# Fitting a minibinder to a thioesterase surface

A surface that mixes hydrophobic side chains, charged groups and exposed backbone poses a chemical problem: a binder must cover the greasy parts without crowding them, while offering partners to the polar groups it takes out of water. Here that surface belongs to a thioesterase from Hyphomicrobiales, and the binder is a 67-residue protein with three helices.

Target sequence: MAVEARRLEPVDGVFGIAAASRVLIETLPSWMQELGLLVEAVEAGRPASAPPDWQPGAIVRLPFSVRLARGGIVCSQALMAAADTAMALACAAVWNGQRPTSAVDQTIHFLRPANVDILADARIVRIGRNTVFGRVSLSSAVDGREIGMVSTAYAIL

Starting binder: SKEELKEAAKKQFKKRSRETAERVFKSLQLAYKRYKKKKSFSSNDSQVKDLKIILEVYEKYLKERKS

Predicted structure:
């Protein structure tokens, strides 16, 4: 991997839903397209009404599908894929483009079963010299109940 | 950029099975409806407009595939 990974440039020079959606379309393999992941929000900069603890991030929606369910409940593999995708977009939002990274650690705790659309809300906790620390909250898109929580660490390559 | 987003959404639609595209369309409707009800964060923004653009692409191409 001596060559820098190809970056996807934002459409308007601002990394938002359009740019993030193009990242998903252009970088995810075809089998992942069947997850139906969609970008619901990108927050590269602080919104005017943001709370004091706001962090930059991205929100990915995972549509409910019986094909992604086990016993009527969204399977853990789909949840993890949504969380990882959301973190990648959160990083891209902060960097106004993609940079090569390698996962060091990802920890997920499953809190509640769900049979609805899931929102994966990924936030950048800290960017160090060669490391990114992030957090993803997985919640029900219907009532906001927490479905899972994810802690992440990535090496910046 | 509006036209680039439409083209990207069309490309994405084509990479998905019809069943997946129908589920995504339903989810896009829910996402858009949620944003319209939620005034506290931002009602103005290009992101709500972007969601609507993607939603309309899915609606268009799902209708065309019914024939």
């Amino acid at each position: 991997m001596a060559v820098e990974a190809r970056r996807l440039e934002p459409v308007d020079g601002v990394f938002g839903i359009a740019a993030a959606s193009r990242v998903l379309i252009e970088t995810l393999p075809s089998w992942m397209q069947e997850l139906g992941l969609l970008v619901e929000a990108v927050e590269a900069g602080r919104p005017a009404s943001a709370p004091p603890d706001w962090q930059p991030g991205a929100i990915v929606r995972l549509p409910f599908s019986v094909r992604l369910a086990r016993g009527g409940i969204v399977c853990s593999q789909a949840l993890m894929a949504a969380a990882d995708t959301a973190m990648a977009l959160a990083c891209a939002a902060v960097w106004n483009g993609q940079r090569p990274t390698s996962a060091v650690d990802q920890t997920i705790h499953f809190l509640r079963p769900a049979n609805v659309d899931i929102l994966a809300d990924a936030r950048i906790v800290r960017i160090g010299r060669n490391t990114v620390f992030g957090r993803v909250s997985l919640s029900s898109a219907v009532d906001g109940r927490e479905i899972g929580m994810v802690s992440t660490a990535y090496a910046i390559l | 950029s509006k036209e680039e987003l439409k083209e990207a959404a069309k490309k994405q639609f084509k990479k998905r099975s019809r069943e997946t595209a129908e589920r995504v369309f339903k989810s896009l409707q829910l996402a858009y409806k949620r944003y319209k009800k939620k005034k506290s964060f931002s009602s103005n923004d290009s992101q709500v407009k972007d969601l609507k653009i993607i939603l309309e692409v899915y609606e268009k191409y799902l209708k065309e595939r019914k024939s």

All structures and binding outcomes here are computational predictions, and none has been measured. Each round mutates the working design, meaning the best binder so far, and a mutation is carried forward only if it improves on that design.

## Round 1: S17D

Problem: Binder Ser17, in the loop between the first two helices, hydrogen-bonds to target Glu34 through both backbone and side chain. What does S17D do?

Solution: Predicted affinity is far lower, and serine stays. The variant cannot be placed reliably on the target. Aspartate probably sets one negative charge against another while removing the hydroxyl that donated a hydrogen bond.

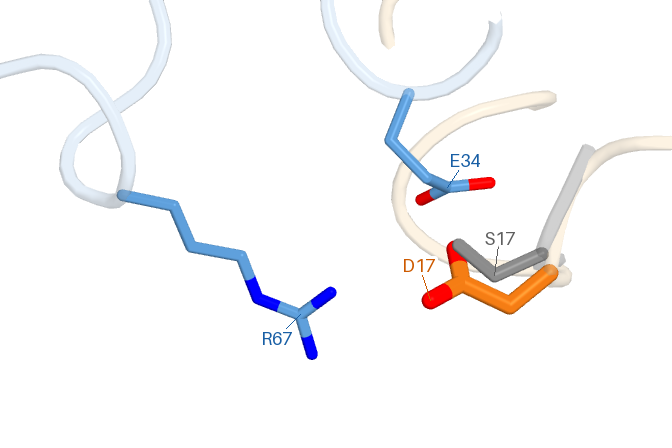
S17D laid onto the earlier design's pose, with the old side chain gray, the new one orange, and target Glu34 and Arg67 blue. Throughout, dashed lines are the polar contacts of just the one model drawn; the text counts only contacts that most of the models share.

## Round 2: D50H

Problem: Asp50, on the binder's third helix, rests against target Ile17. How does D50H fare?

Solution: It is predicted to weaken binding greatly and is dropped. Histidine still touches Ile17, but binder Gln47 loses its hydrogen bond to the target's Val42 backbone, and binder Ala31 leaves target Glu40. The bulkier ring may shift the helix.

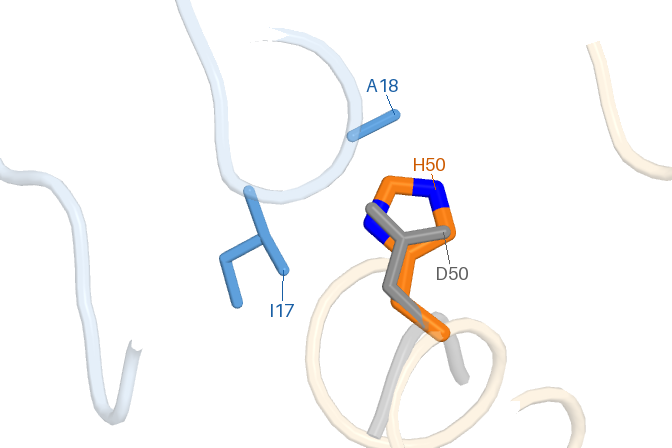
D50H beside target Ile17 and Ala18.

## Round 3: Q12S

Problem: Binder Gln12, on the first helix, lies against target Ile25. Does shortening it with Q12S matter?

Solution: Predicted affinity is about the same, so glutamine stays. Serine still reaches Ile25. At target Glu40, binder Tyr35 gains a hydrogen bond while binder Ala31 loses contact and binder Arg34 loses its salt bridge, changes that may roughly cancel.

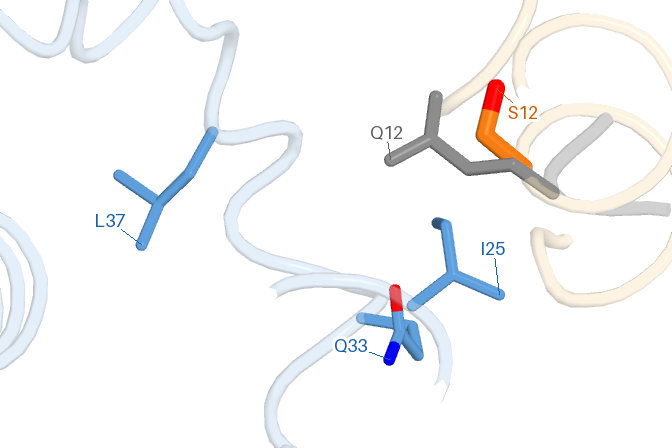
Q12S with target Ile25, Gln33 and Leu37.

## Round 4: E4Q

Problem: Glu4, early in the binder's first helix, forms a salt bridge with target Arg22. What follows when E4Q removes its charge?

Solution: Predicted binding hardly changes, and the mutation is not kept. Glutamine only grazes Arg22, while binder Arg23 gains a hydrogen bond to the target's Glu34 backbone. The bridge probably contributes little, as is common where water competes for the charges.

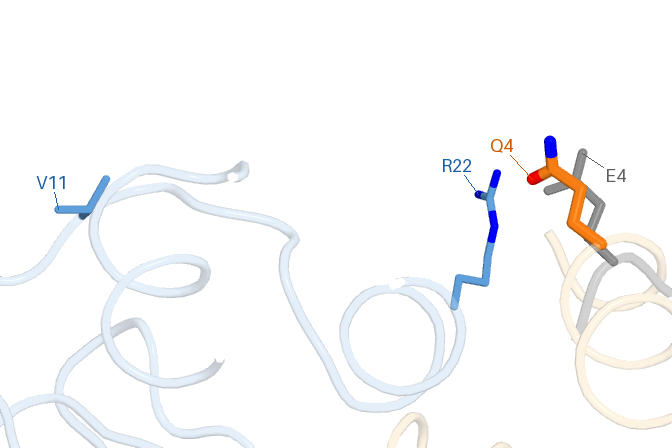
E4Q near target Val11 and Arg22.

## Round 5: E19N

Problem: Binder Glu19, on the second helix, makes a salt bridge with target Arg67. What is the effect of E19N?

Solution: Predicted affinity stays level, and glutamate remains. The shorter, neutral asparagine lies against Arg67 without the bridge, suggesting that this charge pair is dispensable.

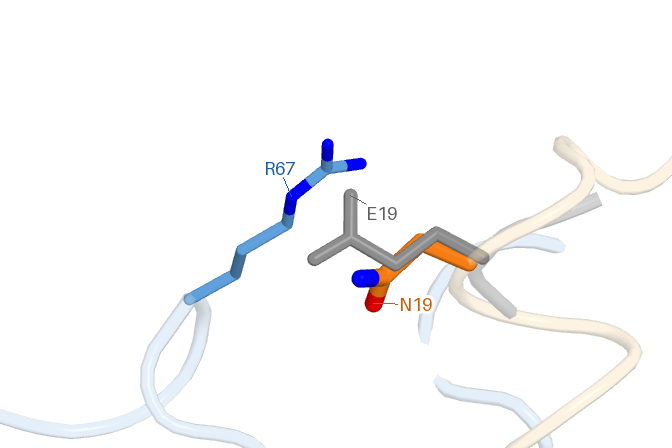
E19N next to target Arg67.

## Round 6: T20N

Problem: Thr20, on the binder's second helix, both touches and hydrogen-bonds to target Glu34. What happens with T20N?

Solution: Binding is predicted to weaken sharply, so threonine stays. No dependable bound arrangement emerges. Although asparagine can donate hydrogen bonds, its different reach and shape probably cannot reproduce the fit of threonine's hydroxyl and methyl groups.

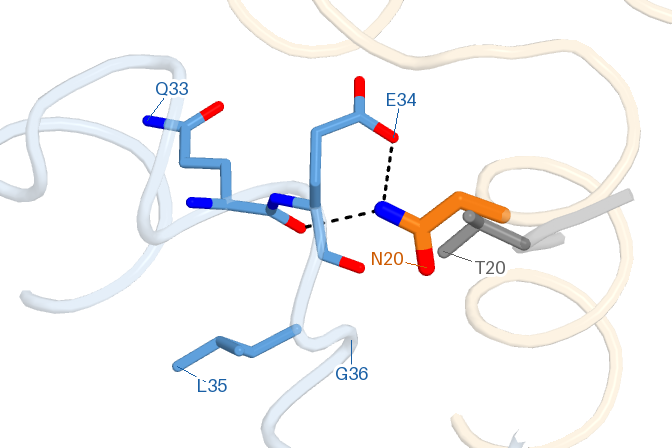
T20N with target Gln33, Glu34, Leu35 and Gly36.

## Round 7: A8I

Problem: Binder Ala8, on the first helix, makes only glancing contact with target Arg22 and Ile25. How does A8I change things?

Solution: Predicted affinity is higher, and A8I enters the working design. Isoleucine settles against target Ala18, Ser21 and Arg22, probably filling space along that helix and burying more nonpolar surface. Binder Lys15 also trades its hydrogen bond to the target's Ile25 backbone for packing against that residue.

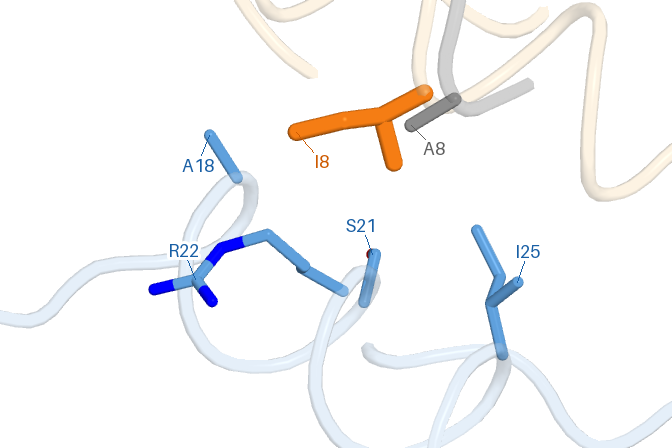
A8I among target Ala18, Ser21, Arg22 and Ile25.

## Round 8: L5F

Problem: Binder Leu5, one helical turn from the new isoleucine, contacts target Ala18. What does L5F bring?

Solution: The mutation is predicted to weaken binding and is discarded. Phenylalanine touches both Ile17 and Ala18 on the target, while binder Arg34 swaps its salt bridge with target Glu40 for a hydrogen bond to the target's Ala141 backbone. Extra bulk here may disturb how the rest of the binder sits.

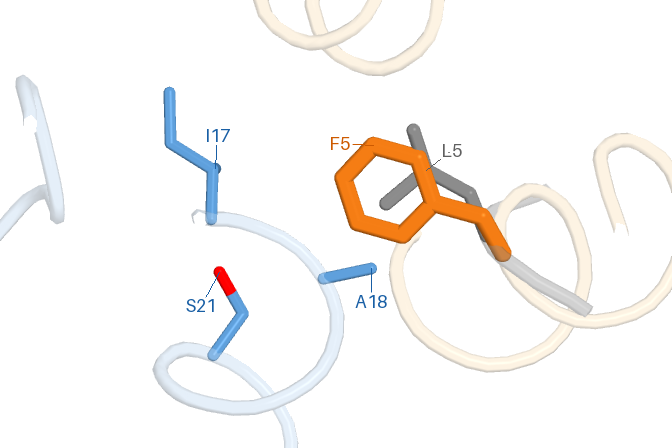
L5F with target Ile17, Ala18 and Ser21.

## Round 9: L51Y

Problem: Leu51, on the binder's third helix, meets target Ile17. How does L51Y compare?

Solution: Predicted affinity is lower, so leucine stays. Tyrosine leaves Ile17 to touch and hydrogen-bond to target Glu40, which loses its contacts with binder Ala31 and Arg34. The new bond apparently fails to repay what the large ring displaces.

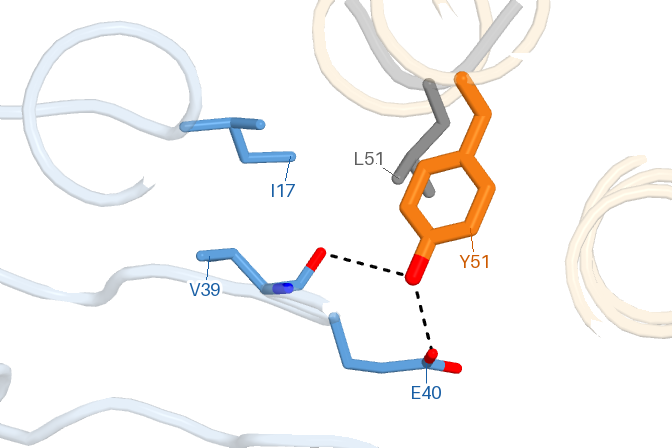
L51Y near target Ile17, Val39 and Glu40.

## Round 10: L28K

Problem: Binder Leu28, on the second helix, sits against Leu38 in a target strand. What results from L28K?

Solution: A large loss of affinity is predicted, and leucine is retained. Lysine still touches Leu38 and hydrogen-bonds to the target's Val39 backbone, but binder Ala31, Arg34 and Tyr35 all lose contacts with target Glu40. Bringing a charge into a hydrophobic contact probably costs more than new hydrogen bonds return.

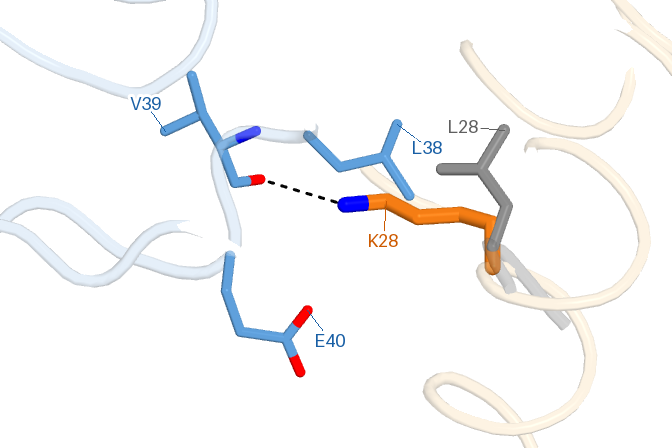
L28K with target Leu38, Val39 and Glu40.

## Round 11: L5A

Problem: Binder Leu5 still leans on target Ala18. What happens when L5A trims it to a methyl group?

Solution: This is predicted to strengthen binding, and the working design becomes L5A/A8I. Alanine scarcely reaches Ala18, but binder Asp50 now touches that residue and hydrogen-bonds to its backbone. Binder Gln47 gains packing against target Val42, while binder Leu51 leaves target Ile17. Together with L5F, this suggests that less bulk at position 5 lets the third helix seat more favorably.

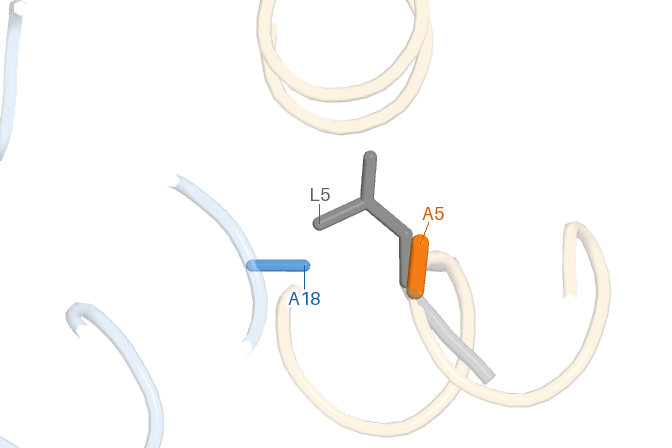
L5A beside target Ala18.

## Round 12: Q47N

Problem: Gln47, on the binder's third helix, touches target Ile17, Ala41 and Val42 and hydrogen-bonds to the Val42 backbone. What does Q47N do?

Solution: Predicted affinity is essentially unchanged, and glutamine stays. Asparagine gives up packing against Val42 but keeps the hydrogen bond and the other contacts, so either amide seems adequate.

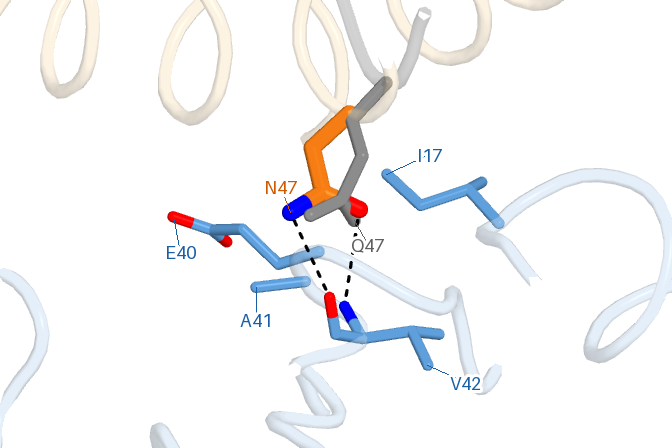
Q47N among target Ile17, Glu40, Ala41 and Val42.

## Round 13: Y35Q

Problem: Binder Tyr35, on the second helix, lies against target Glu40 and hydrogen-bonds to its backbone. How does Y35Q fare?

Solution: No clear change in binding is predicted, so tyrosine remains. Glutamine keeps the contact with Glu40 without the hydrogen bond, suggesting that neither that bond nor the aromatic ring is essential.

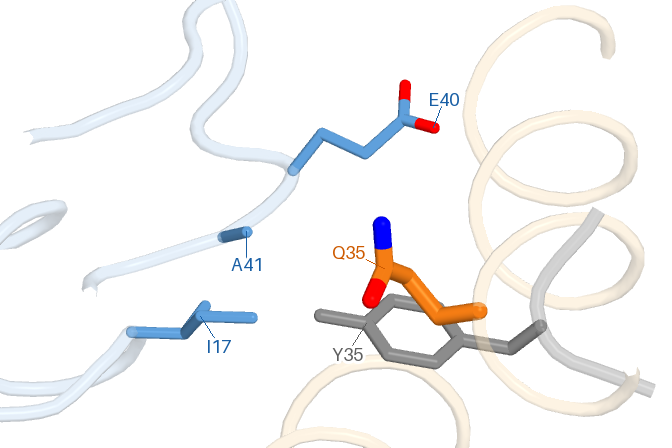
Y35Q with target Ile17, Glu40 and Ala41.

## Round 14: Q12L

Problem: Binder Gln12 contacts the hydrophobic Ile25 of the target. What comes of making it nonpolar with Q12L?

Solution: Predicted affinity holds steady, and the mutation is set aside. Leucine touches Ile25 just as glutamine and serine do, so this position appears to tolerate varied size and polarity.

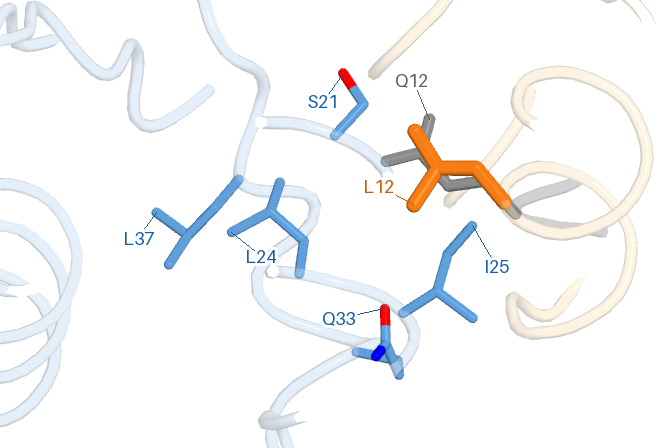
Q12L near target Ser21, Leu24, Ile25, Gln33 and Leu37.

## Round 15: S27A

Problem: Ser27, on the binder's second helix, touches target Pro63 and hydrogen-bonds to target Asp117. What follows when S27A removes the hydroxyl?

Solution: Binding is predicted to be about as strong, and serine stays. Alanine preserves the Pro63 contact. The lost hydrogen bond may be worth little more than the bonds both partners could make with water.

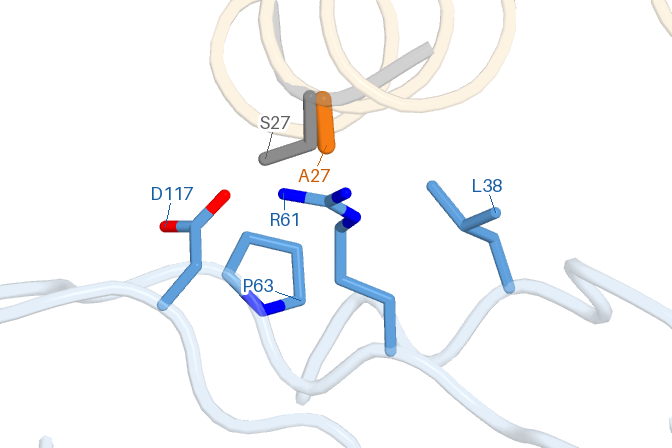
S27A with target Leu38, Arg61, Pro63 and Asp117.

## Round 16: D50S

Problem: Binder Asp50 now contacts target Ile17 and Ala18 and hydrogen-bonds to the Ala18 backbone. What is the effect of D50S?

Solution: Predicted affinity is lower, so aspartate is retained. Serine keeps only the Ile17 contact, and binder Gln47 loses its packing against target Val42. A carboxylate suits the free backbone NH groups at the start of a helix, which may explain why neither serine nor histidine replaces it well.

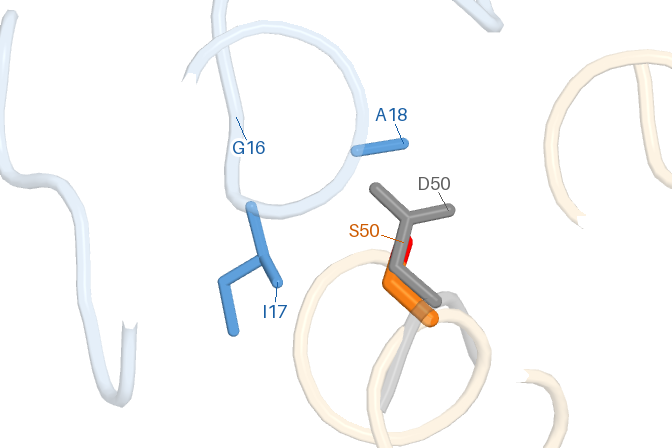
D50S beside target Gly16, Ile17 and Ala18.

## Round 17: S43N

Problem: Binder Ser43, in the loop before the third helix, has no lasting contact with the target. What does S43N do?

Solution: Predicted affinity barely moves, and serine stays. Asparagine likewise finds no steady partner, so the swap probably just exchanges one water-facing polar group for another.

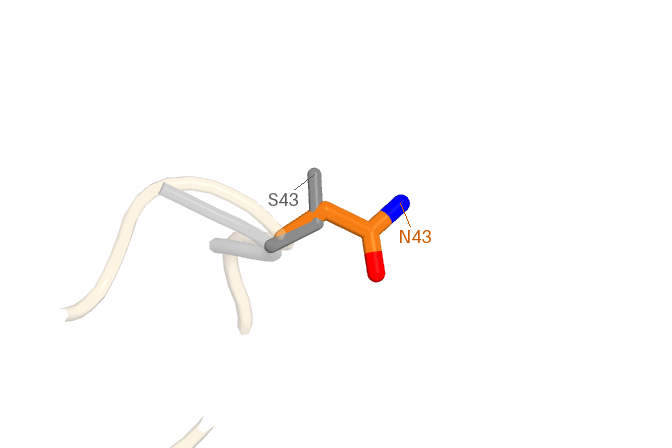
S43N, with no target residue close enough to be drawn.

## Round 18: A31D

Problem: Ala31, on the binder's second helix, rests against target Glu40. How does A31D turn out?

Solution: It is predicted to weaken binding severely and is dropped. The variant has no trustworthy placement on the target. The likely cause is a larger, negative side chain forced against the Glu40 carboxylate.

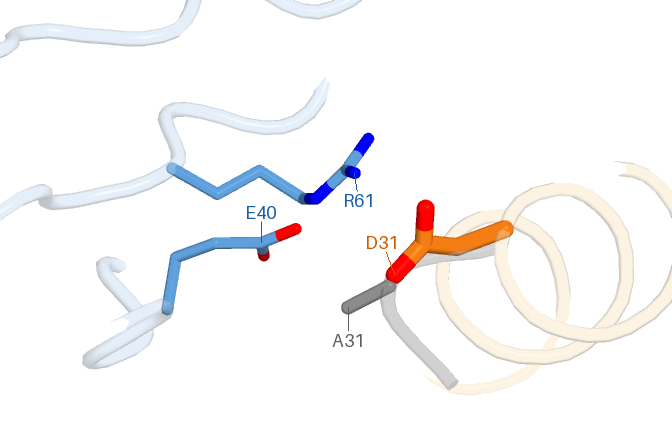
A31D with target Glu40 and Arg61.

## What this target wants from a binder

The best design overall is L5A/A8I, with predicted affinity far higher than that of the starting binder and a confidently modelled interface.

Final binder: SKEEAKEIAKKQFKKRSRETAERVFKSLQLAYKRYKKKKSFSSNDSQVKDLKIILEVYEKYLKERKS

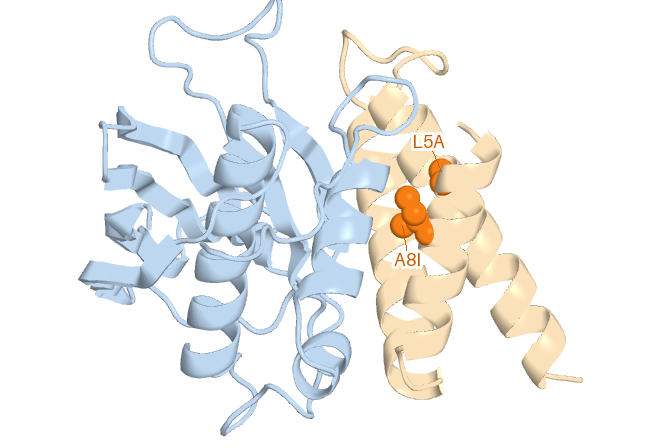
The final complex, with the target pale blue, the binder pale orange and the side chains changed by L5A/A8I as orange spheres.

The predictions favor small hydroxyl side chains at binder positions 17 and 20, where serine and threonine hydrogen-bond to target Glu34. Along the target strand, they favor a hydrophobic residue at binder position 28 against Leu38, and a small, uncharged one at position 31 against Glu40. Each preference rests on a single substitution, so other residues may also fit.

Along the target helix bearing Ala18, the favored binder has a branched hydrophobic side chain at position 8, a small one at position 5, and aspartate at position 50 to meet the backbone. Binder positions 4, 12, 19, 27, 35, 43 and 47 tolerate the individual replacements tried, even some that remove a salt bridge or hydrogen bond.

The predictions argue against acidic side chains facing target Glu34 or Glu40, asparagine at binder position 20, a charge against target Leu38, and bulky rings at binder positions 5, 50 and 51. An added contact appears to help only when it lets the rest of the interface stay well seated.